# Mutating a minibinder against a tail fiber assembly protein

The target is a tail fiber assembly protein from Enterobacteriaceae.

Target sequence: MELKNVSCYSPDNMPYGHGVQYFKSEDGQDFYESLNLFTKKYTLCIEPDTGIIRSMAEDVSSLYPAGFTVVDVDELPDGVDISGDWLFEGEKIVPRIPTQGERVAKAKFKKAALMQQASTVIAPLQDAVDLDMATDAEKALLLSWKKYLRAA

Starting binder sequence: EEIILPRAMQQSGKWEIYAYTVNDDNRAYISLYNVDTEKYYIMEAVVFKDSDKKLRVIAYSLEEL

Predicted structure:
Amino acid sequence: MELKNVSCYSPDNMPYGHGVQYFKSEDGQDFYESLNLFTKKYTLCIEPDTGIIRSMAEDVSSLYPAGFTVVDVDELPDGVDISGDWLFEGEKIVPRIPTQGERVAKAKFKKAALMQQASTVIAPLQDAVDLDMATDAEKALLLSWKKYLRAA
Amino acid sequence: EEIILPRAMQQSGKWEIYAYTVNDDNRAYISLYNVDTEKYYIMEAVVFKDSDKKLRVIAYSLEEL
Repeated sequence: MELKNVSCYSPDNMPYGHGVQYFKSEDGQDFYESLNLFTKKYTLCIEPDTGIIRSMAEDVSSLYPAGFTVVDVDELPDGVDISGDWLFEGEKIVPRIPTQGERVAKAKFKKAALMQQASTVIAPLQDAVDLDMATDAEKALLLSWKKYLRAA
Repeated sequence: EEIILPRAMQQSGKWEIYAYTVNDDNRAYISLYNVDTEKYYIMEAVVFKDSDKKLRVIAYSLEEL
């Protein structure tokens, strides 16, 4: 079973109520009306363009399908996860090996993001410690960030 | 904006988000504190905007700080 390129929509009649978010496939299949068509043990949200697995559930109704293609499978390979290292391709789940460029870009983003967060978190924590006003939790957080950044 | 953690994490304990960074590709690093264990974490995730201006999170990894 496959629901391709699922997006949010507002149905003409809201059979499950106005407080419920509704989804449809690109060919107009409603997600909730399609739940019984997913008969295989596991359901996946995959990126439409690449097939990268982004979420998995045994209960398809627990998925957030907007922005994805939804498929089902009977079996999962050992060690499969949602890290971006696994593809749904040709109705099979296969390992994905990131390119060197992807690995470098990921490492660069991680470093920049954590340095930005550290710059906004450490300064006020350090000030509180310097003024002898820090809680035990604030002291622990400051130390953990300093250790983490040194190891990175 | 409100960040909605994965259901499994919400059921595993009480979490506080105290920092995050999102790029143009909706990739994110989210810094969390678990109130129950008193431990700090860094989560690598993808974020999705829903109709209520809420961000839903799909976690790749969760690394203790």

All structures and binding effects described here are computed, not measured.

## Round 1

The binder takes three mutations: alanine 19 to threonine, serine 31 to isoleucine and serine 51 to aspartate. This form is predicted to grip the target far less tightly, so the starting design remains the parent. In the parent, Ala19 rests against target Gln117 and Ser31 hydrogen-bonds to it, which isoleucine's side chain cannot do. The variant cannot be placed reliably, leaving its contacts unknown.

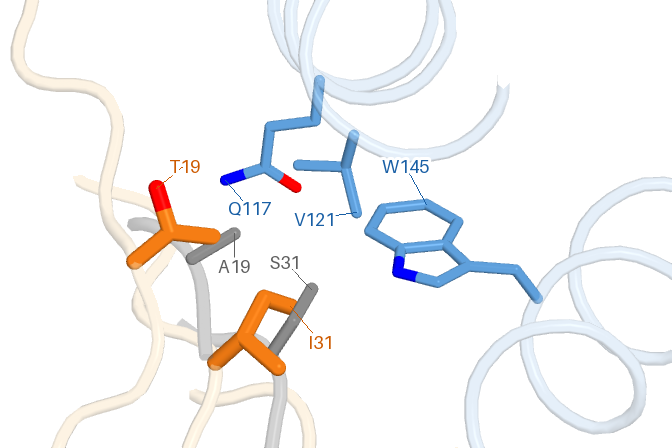
Binder serine 31 to isoleucine and alanine 19 to threonine near target Gln117, with old side chains gray, new ones orange and target residues blue. Throughout, dashed lines are the polar contacts of just the one model drawn; the description keeps to bonds found in a majority of the models.

## Round 2

The binder bearing alanine 28 to methionine, valine 46 to isoleucine and tyrosine 60 to histidine is modelled to engage the target far less tightly than the parent, which stays. Tyr60, on strand 4, hydrogen-bonds to target Arg54 and contacts Ile82 and Ser83. The shorter histidine may not reach them, though the variant's pose is too uncertain to tell.

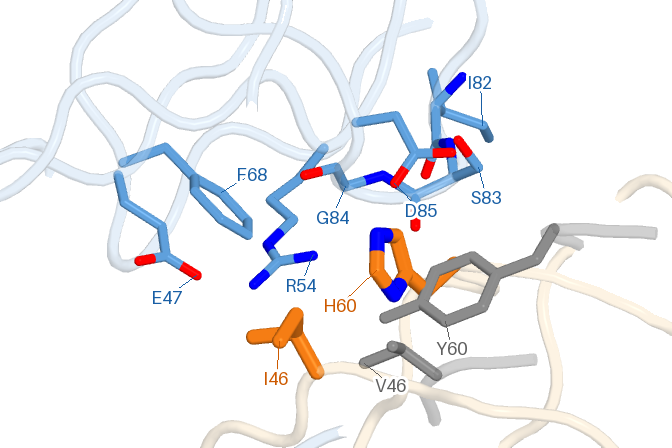
Tyrosine 60 to histidine and valine 46 to isoleucine near target Arg54 and Ile82.

## Round 3

With serine 31 to isoleucine, tyrosine 40 to tryptophan and isoleucine 58 to valine, much predicted affinity is lost. The parent's Tyr40 lies against target Leu141, and its Ile58 against Ser55. No dependable pose emerges, but a second setback involving Ile31 hints that target Gln117 prefers a small polar neighbor. The parent is kept.

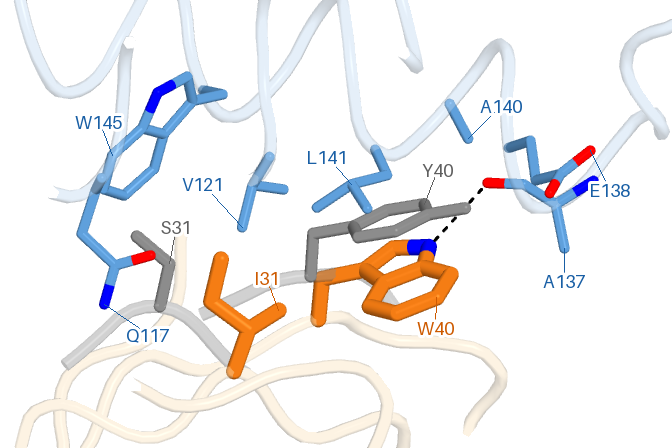
Tyrosine 40 to tryptophan and serine 31 to isoleucine near target Leu141 and Gln117.

## Round 4

The form carrying tyrosine 29 to phenylalanine, glutamate 44 to lysine and alanine 59 to leucine is expected to grip far less tightly and is dropped. The parent's Glu44 makes a salt bridge with target Lys106. Reversing that charge could turn attraction into repulsion, although the variant has no trustworthy pose to confirm it.

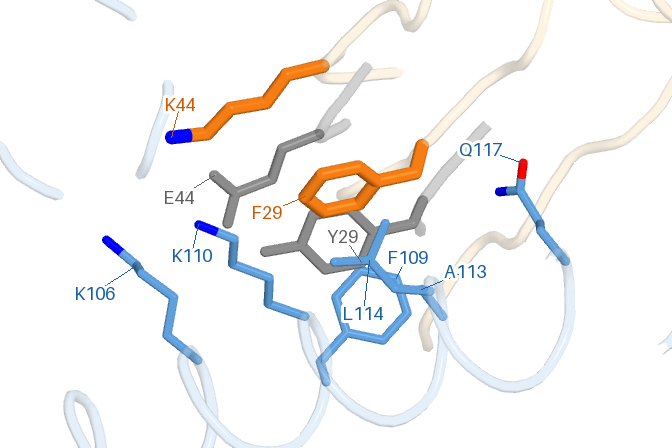
Tyrosine 29 to phenylalanine and glutamate 44 to lysine near target Lys106 and Phe109.

## Round 5

The binder bearing isoleucine 42 to methionine, glutamate 44 to glutamine and leucine 65 to arginine is predicted to engage far less tightly than the parent, which stands. Binder Ile42 and Leu65 both cover target Trp145 and Tyr148, a helical aromatic patch that probably suits arginine poorly. Glutamine also gives up the salt bridge to target Lys106. The variant's placement is unresolved.

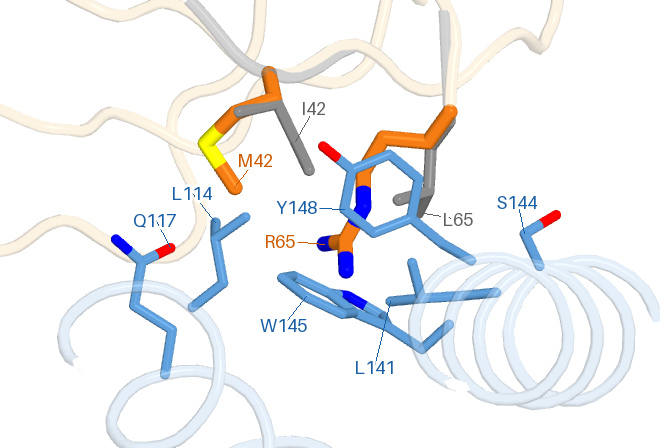
Leucine 65 to arginine and isoleucine 42 to methionine, laid onto the parent's pose, near target Trp145 and Tyr148.

## Round 6

As a result of tyrosine 18 to alanine, tyrosine 29 to phenylalanine and serine 51 to asparagine, predicted affinity falls, and the parent is retained. Binder Phe29 preserves the contacts with target Phe109, Lys110, Ala113 and Gln117, while Asn51 only grazes Gln21. Ala18 loses the tyrosine's packing against target Val121 and Trp145 and its hydrogen bond to Trp145. That missing ring is the likeliest cause.

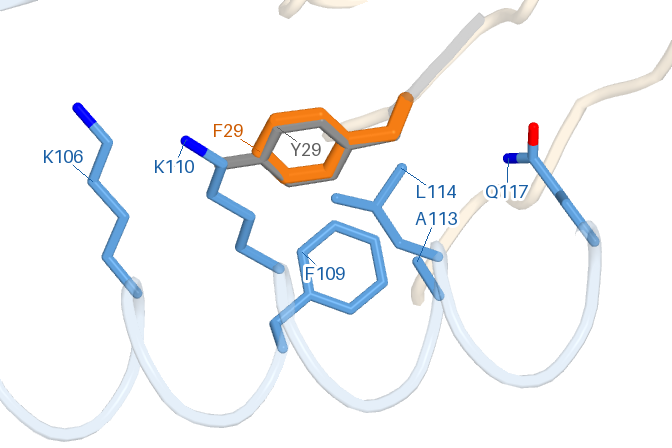
Tyrosine 29 to phenylalanine near target Phe109, Lys110 and Ala113.

## Round 7

The form with alanine 28 to methionine, aspartate 50 to leucine and alanine 59 to methionine is computed to grip less tightly and is set aside. The parent's Asp50 leans on target Tyr64, while the two alanines brush Phe109 and Ile82. Bulkier hydrophobic side chains may crowd these spots, but no reliable pose is available.

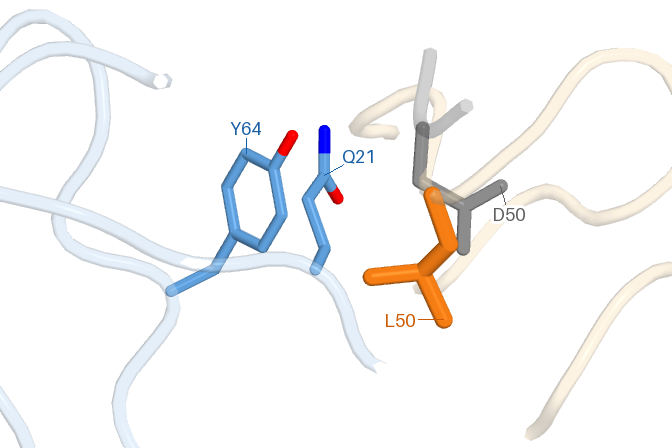
Aspartate 50 to leucine near target Gln21 and Tyr64.

## Round 8

The binder bearing valine 22 to tryptophan, isoleucine 42 to methionine and aspartate 50 to methionine is predicted to engage less tightly than the parent, which carries on. Branched Ile42 sits against target Leu114, Trp145 and Tyr148, and flexible methionine may fit worse. However, the pose is uncertain and Met42 never appears alone.

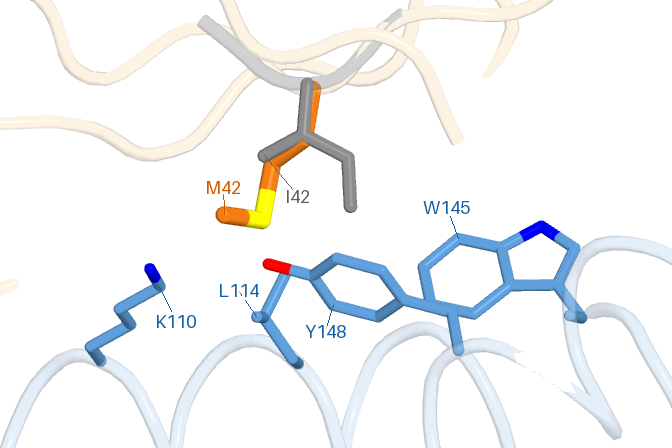
Isoleucine 42 to methionine, laid onto the parent's pose, near target Leu114, Trp145 and Tyr148.

## Round 9

After alanine 19 to valine, tyrosine 20 to threonine and arginine 27 to phenylalanine, predicted affinity is lost, and the parent stays. Phe27 removes a positive charge near target Arg54 and Lys106, which should help. Val19, however, adds bulk beside target Gln117, as threonine does in round 1. Without a credible pose, these effects cannot be separated.

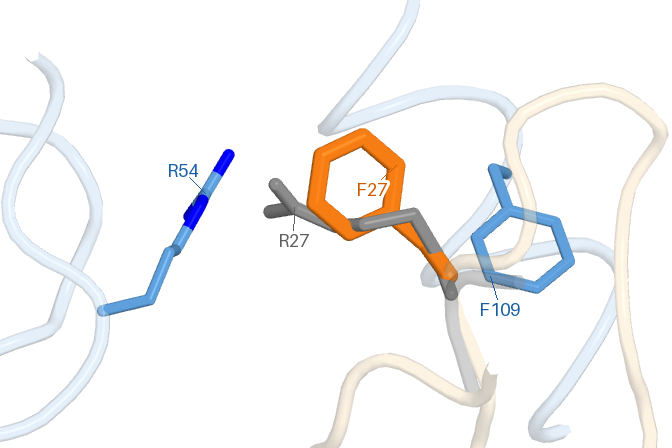
Arginine 27 to phenylalanine near target Arg54 and Phe109.

## Round 10

The form with alanine 28 to lysine, tyrosine 40 to glutamine and leucine 65 to glutamate is modelled to grip far less tightly and is discarded. Its pose is again undetermined. Both charges have now accompanied large losses at binder position 65, suggesting that target Trp145 and Tyr148 prefer a nonpolar partner.

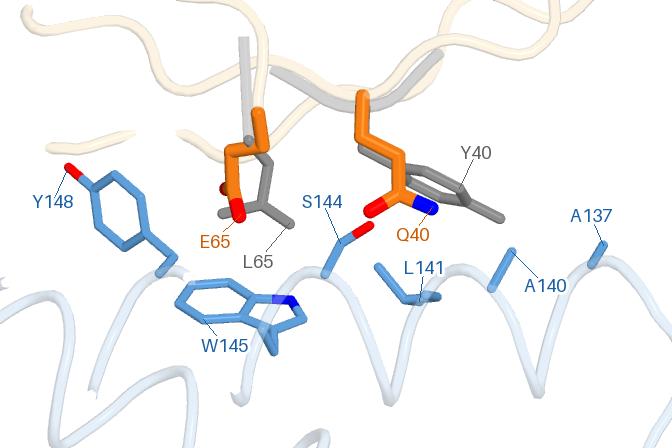
Leucine 65 to glutamate and tyrosine 40 to glutamine, laid onto the parent's pose, near target Leu141, Trp145 and Tyr148.

## Round 11

The binder bearing arginine 27 to leucine is predicted to engage more tightly than the parent and replaces it. On strand 2, arginine holds a positive charge close to target Arg54 and Lys106. Leucine instead nestles against Lys106 and Phe109. Relieved repulsion and added packing plausibly outweigh contacts lost elsewhere, with target Phe68, Tyr64 and Ser83. Phenylalanine also removes the charge in round 9, but its size or its companion mutations may mask the benefit.

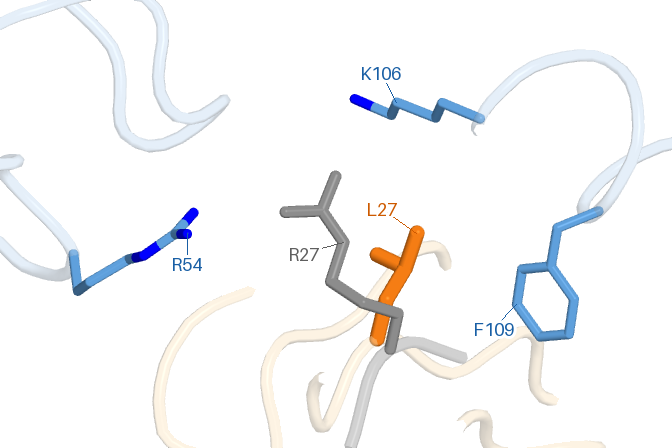
Arginine 27 to leucine near target Arg54, Lys106 and Phe109.

## Round 12

Through tyrosine 40 to glycine, phenylalanine 48 to arginine and alanine 59 to serine, predicted affinity is gained, and this variant becomes the parent. Binder position 48 trades contact with target Tyr64 for a salt bridge to Glu47 and packing against Phe68. Ser59 keeps contact with target Ile82 and adds a hydrogen bond to the Arg54 backbone.

Gly40 largely vacates target Leu141, and binder Tyr18 takes up that contact while leaving Trp145, which binder Ser31 now touches. The new polar pairings may drive the gain, but no mutation is isolated.

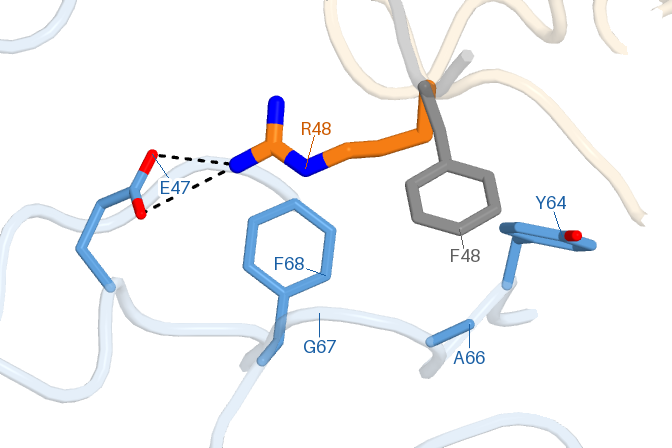
Phenylalanine 48 to arginine near target Glu47, Tyr64 and Phe68.

## Round 13

The form with valine 22 to alanine, serine 51 to alanine and glutamate 63 to tryptophan is expected to grip about as tightly as the parent, which is kept. Trp63 rests on target Lys110, giving up a salt bridge to it and a hydrogen bond to Tyr148. Ala51 loses a hydrogen bond to target Gln21. The contacts do not explain why these losses cost so little.

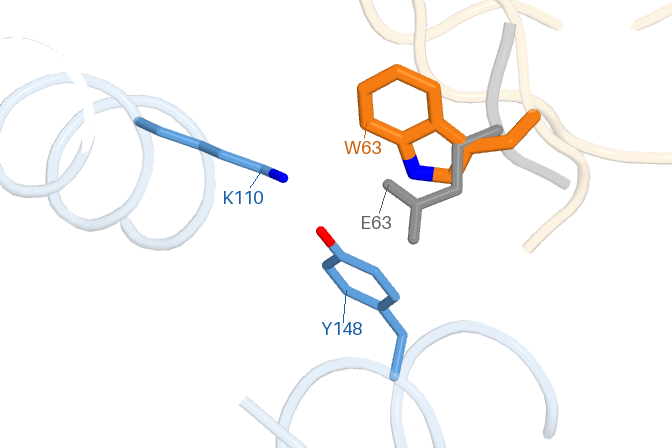
Glutamate 63 to tryptophan near target Lys110 and Tyr148.

## Round 14

The binder bearing tyrosine 20 to arginine, arginine 56 to glutamate and leucine 65 to methionine is predicted to engage less tightly than the parent and is dropped. Met65 retains leucine's contacts, and position 20 still only skims target Gln117. Glu56 loses arginine's contact with target Tyr64, a plausible cause, though contacts with target Val121, Gln117 and Arg54 also disappear elsewhere.

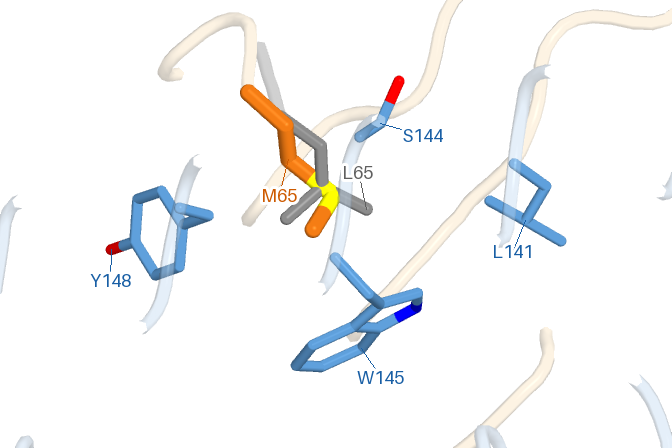
Leucine 65 to methionine near target Ser144, Trp145 and Tyr148.

## Round 15

With valine 22 to alanine, predicted affinity is neither appreciably gained nor lost, so the parent is unchanged. Both side chains merely brush target Phe109, suggesting that this strand 1 position contributes little.

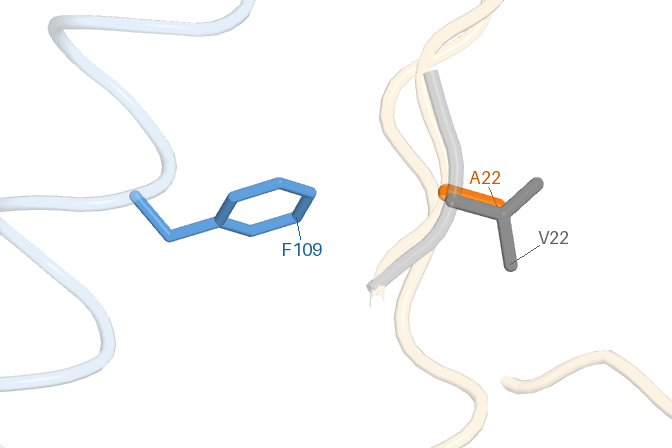
Valine 22 to alanine near target Phe109.

## Round 16

The form with valine 22 to alanine, aspartate 50 to glycine and serine 51 to alanine is predicted to grip more tightly and becomes the parent. Gly50 gives up aspartate's hydrogen bond to target Gln21. Ala51 now lies against target Cys8 and bonds to Gln21 through the backbone, while binder Asp52 gains its own hydrogen bond to Gln21.

Both alanines appear in round 13 without a gain, so glycine may let this loop reseat, whereas leucine and methionine at 50 accompany earlier losses. Gly50 is never tested alone, however.

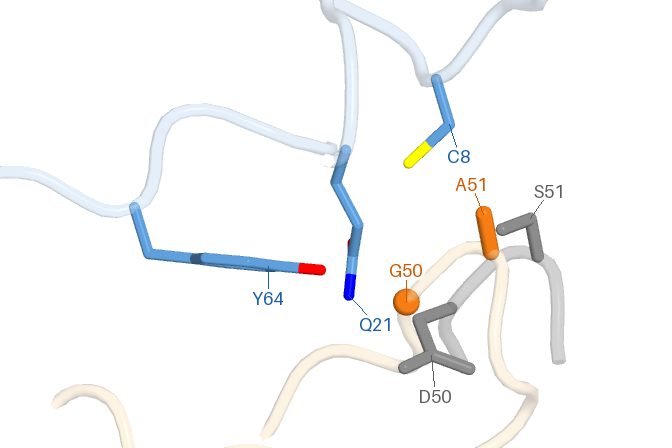
Serine 51 to alanine and aspartate 50 to glycine near target Cys8, Gln21 and Tyr64.

## What the predictions favor

The best design combines the mutations of rounds 11, 12 and 16. It is predicted to bind far better than the start, with a confidently modelled interface.

Final binder sequence: EEIILPRAMQQSGKWEIYAYTANDDNLAYISLYNVDTEKGYIMEAVVRKGADKKLRVISYSLEEL

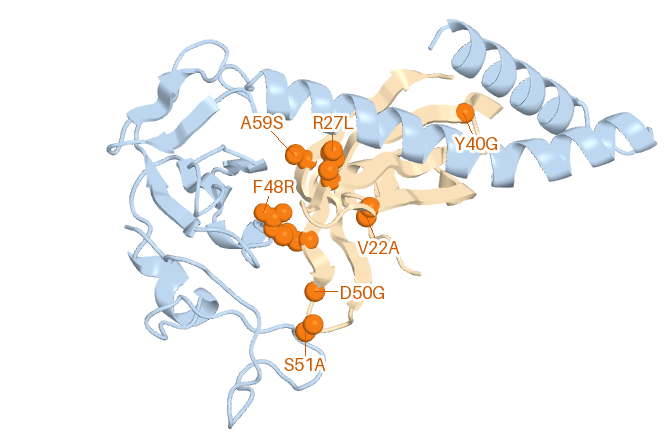
The final complex, with the target pale blue, the binder pale orange and side chains that differ from the start as orange spheres.

Along the target's helices, the predictions favor hydrophobic cover: binder Leu27 and an aromatic residue at 29 against Phe109, Tyr18 against Val121 and Leu141, and Ile42 and Leu65 against Trp145 and Tyr148. Target Gln117 suits small neighbors, with Ala19 beside it and hydrogen bonds from Thr21 and Ser31.

Complementary charges border this surface, pairing binder Glu44 with target Lys106 and binder Arg48 with target Glu47. Binder Ser59 bonds to the target's Arg54 backbone, Arg56 covers target Tyr64, and small residues at 50 and 51 suit the region around target Gln21. Binder positions 22 and 63 appear more tolerant.

The best-supported thing to avoid is arginine at binder position 27, beside target Arg54 and Lys106. Evidence from combined mutations also argues against charge at 65, losing the acid at 44 or the ring at 18, and added bulk at 19, 31 or 50.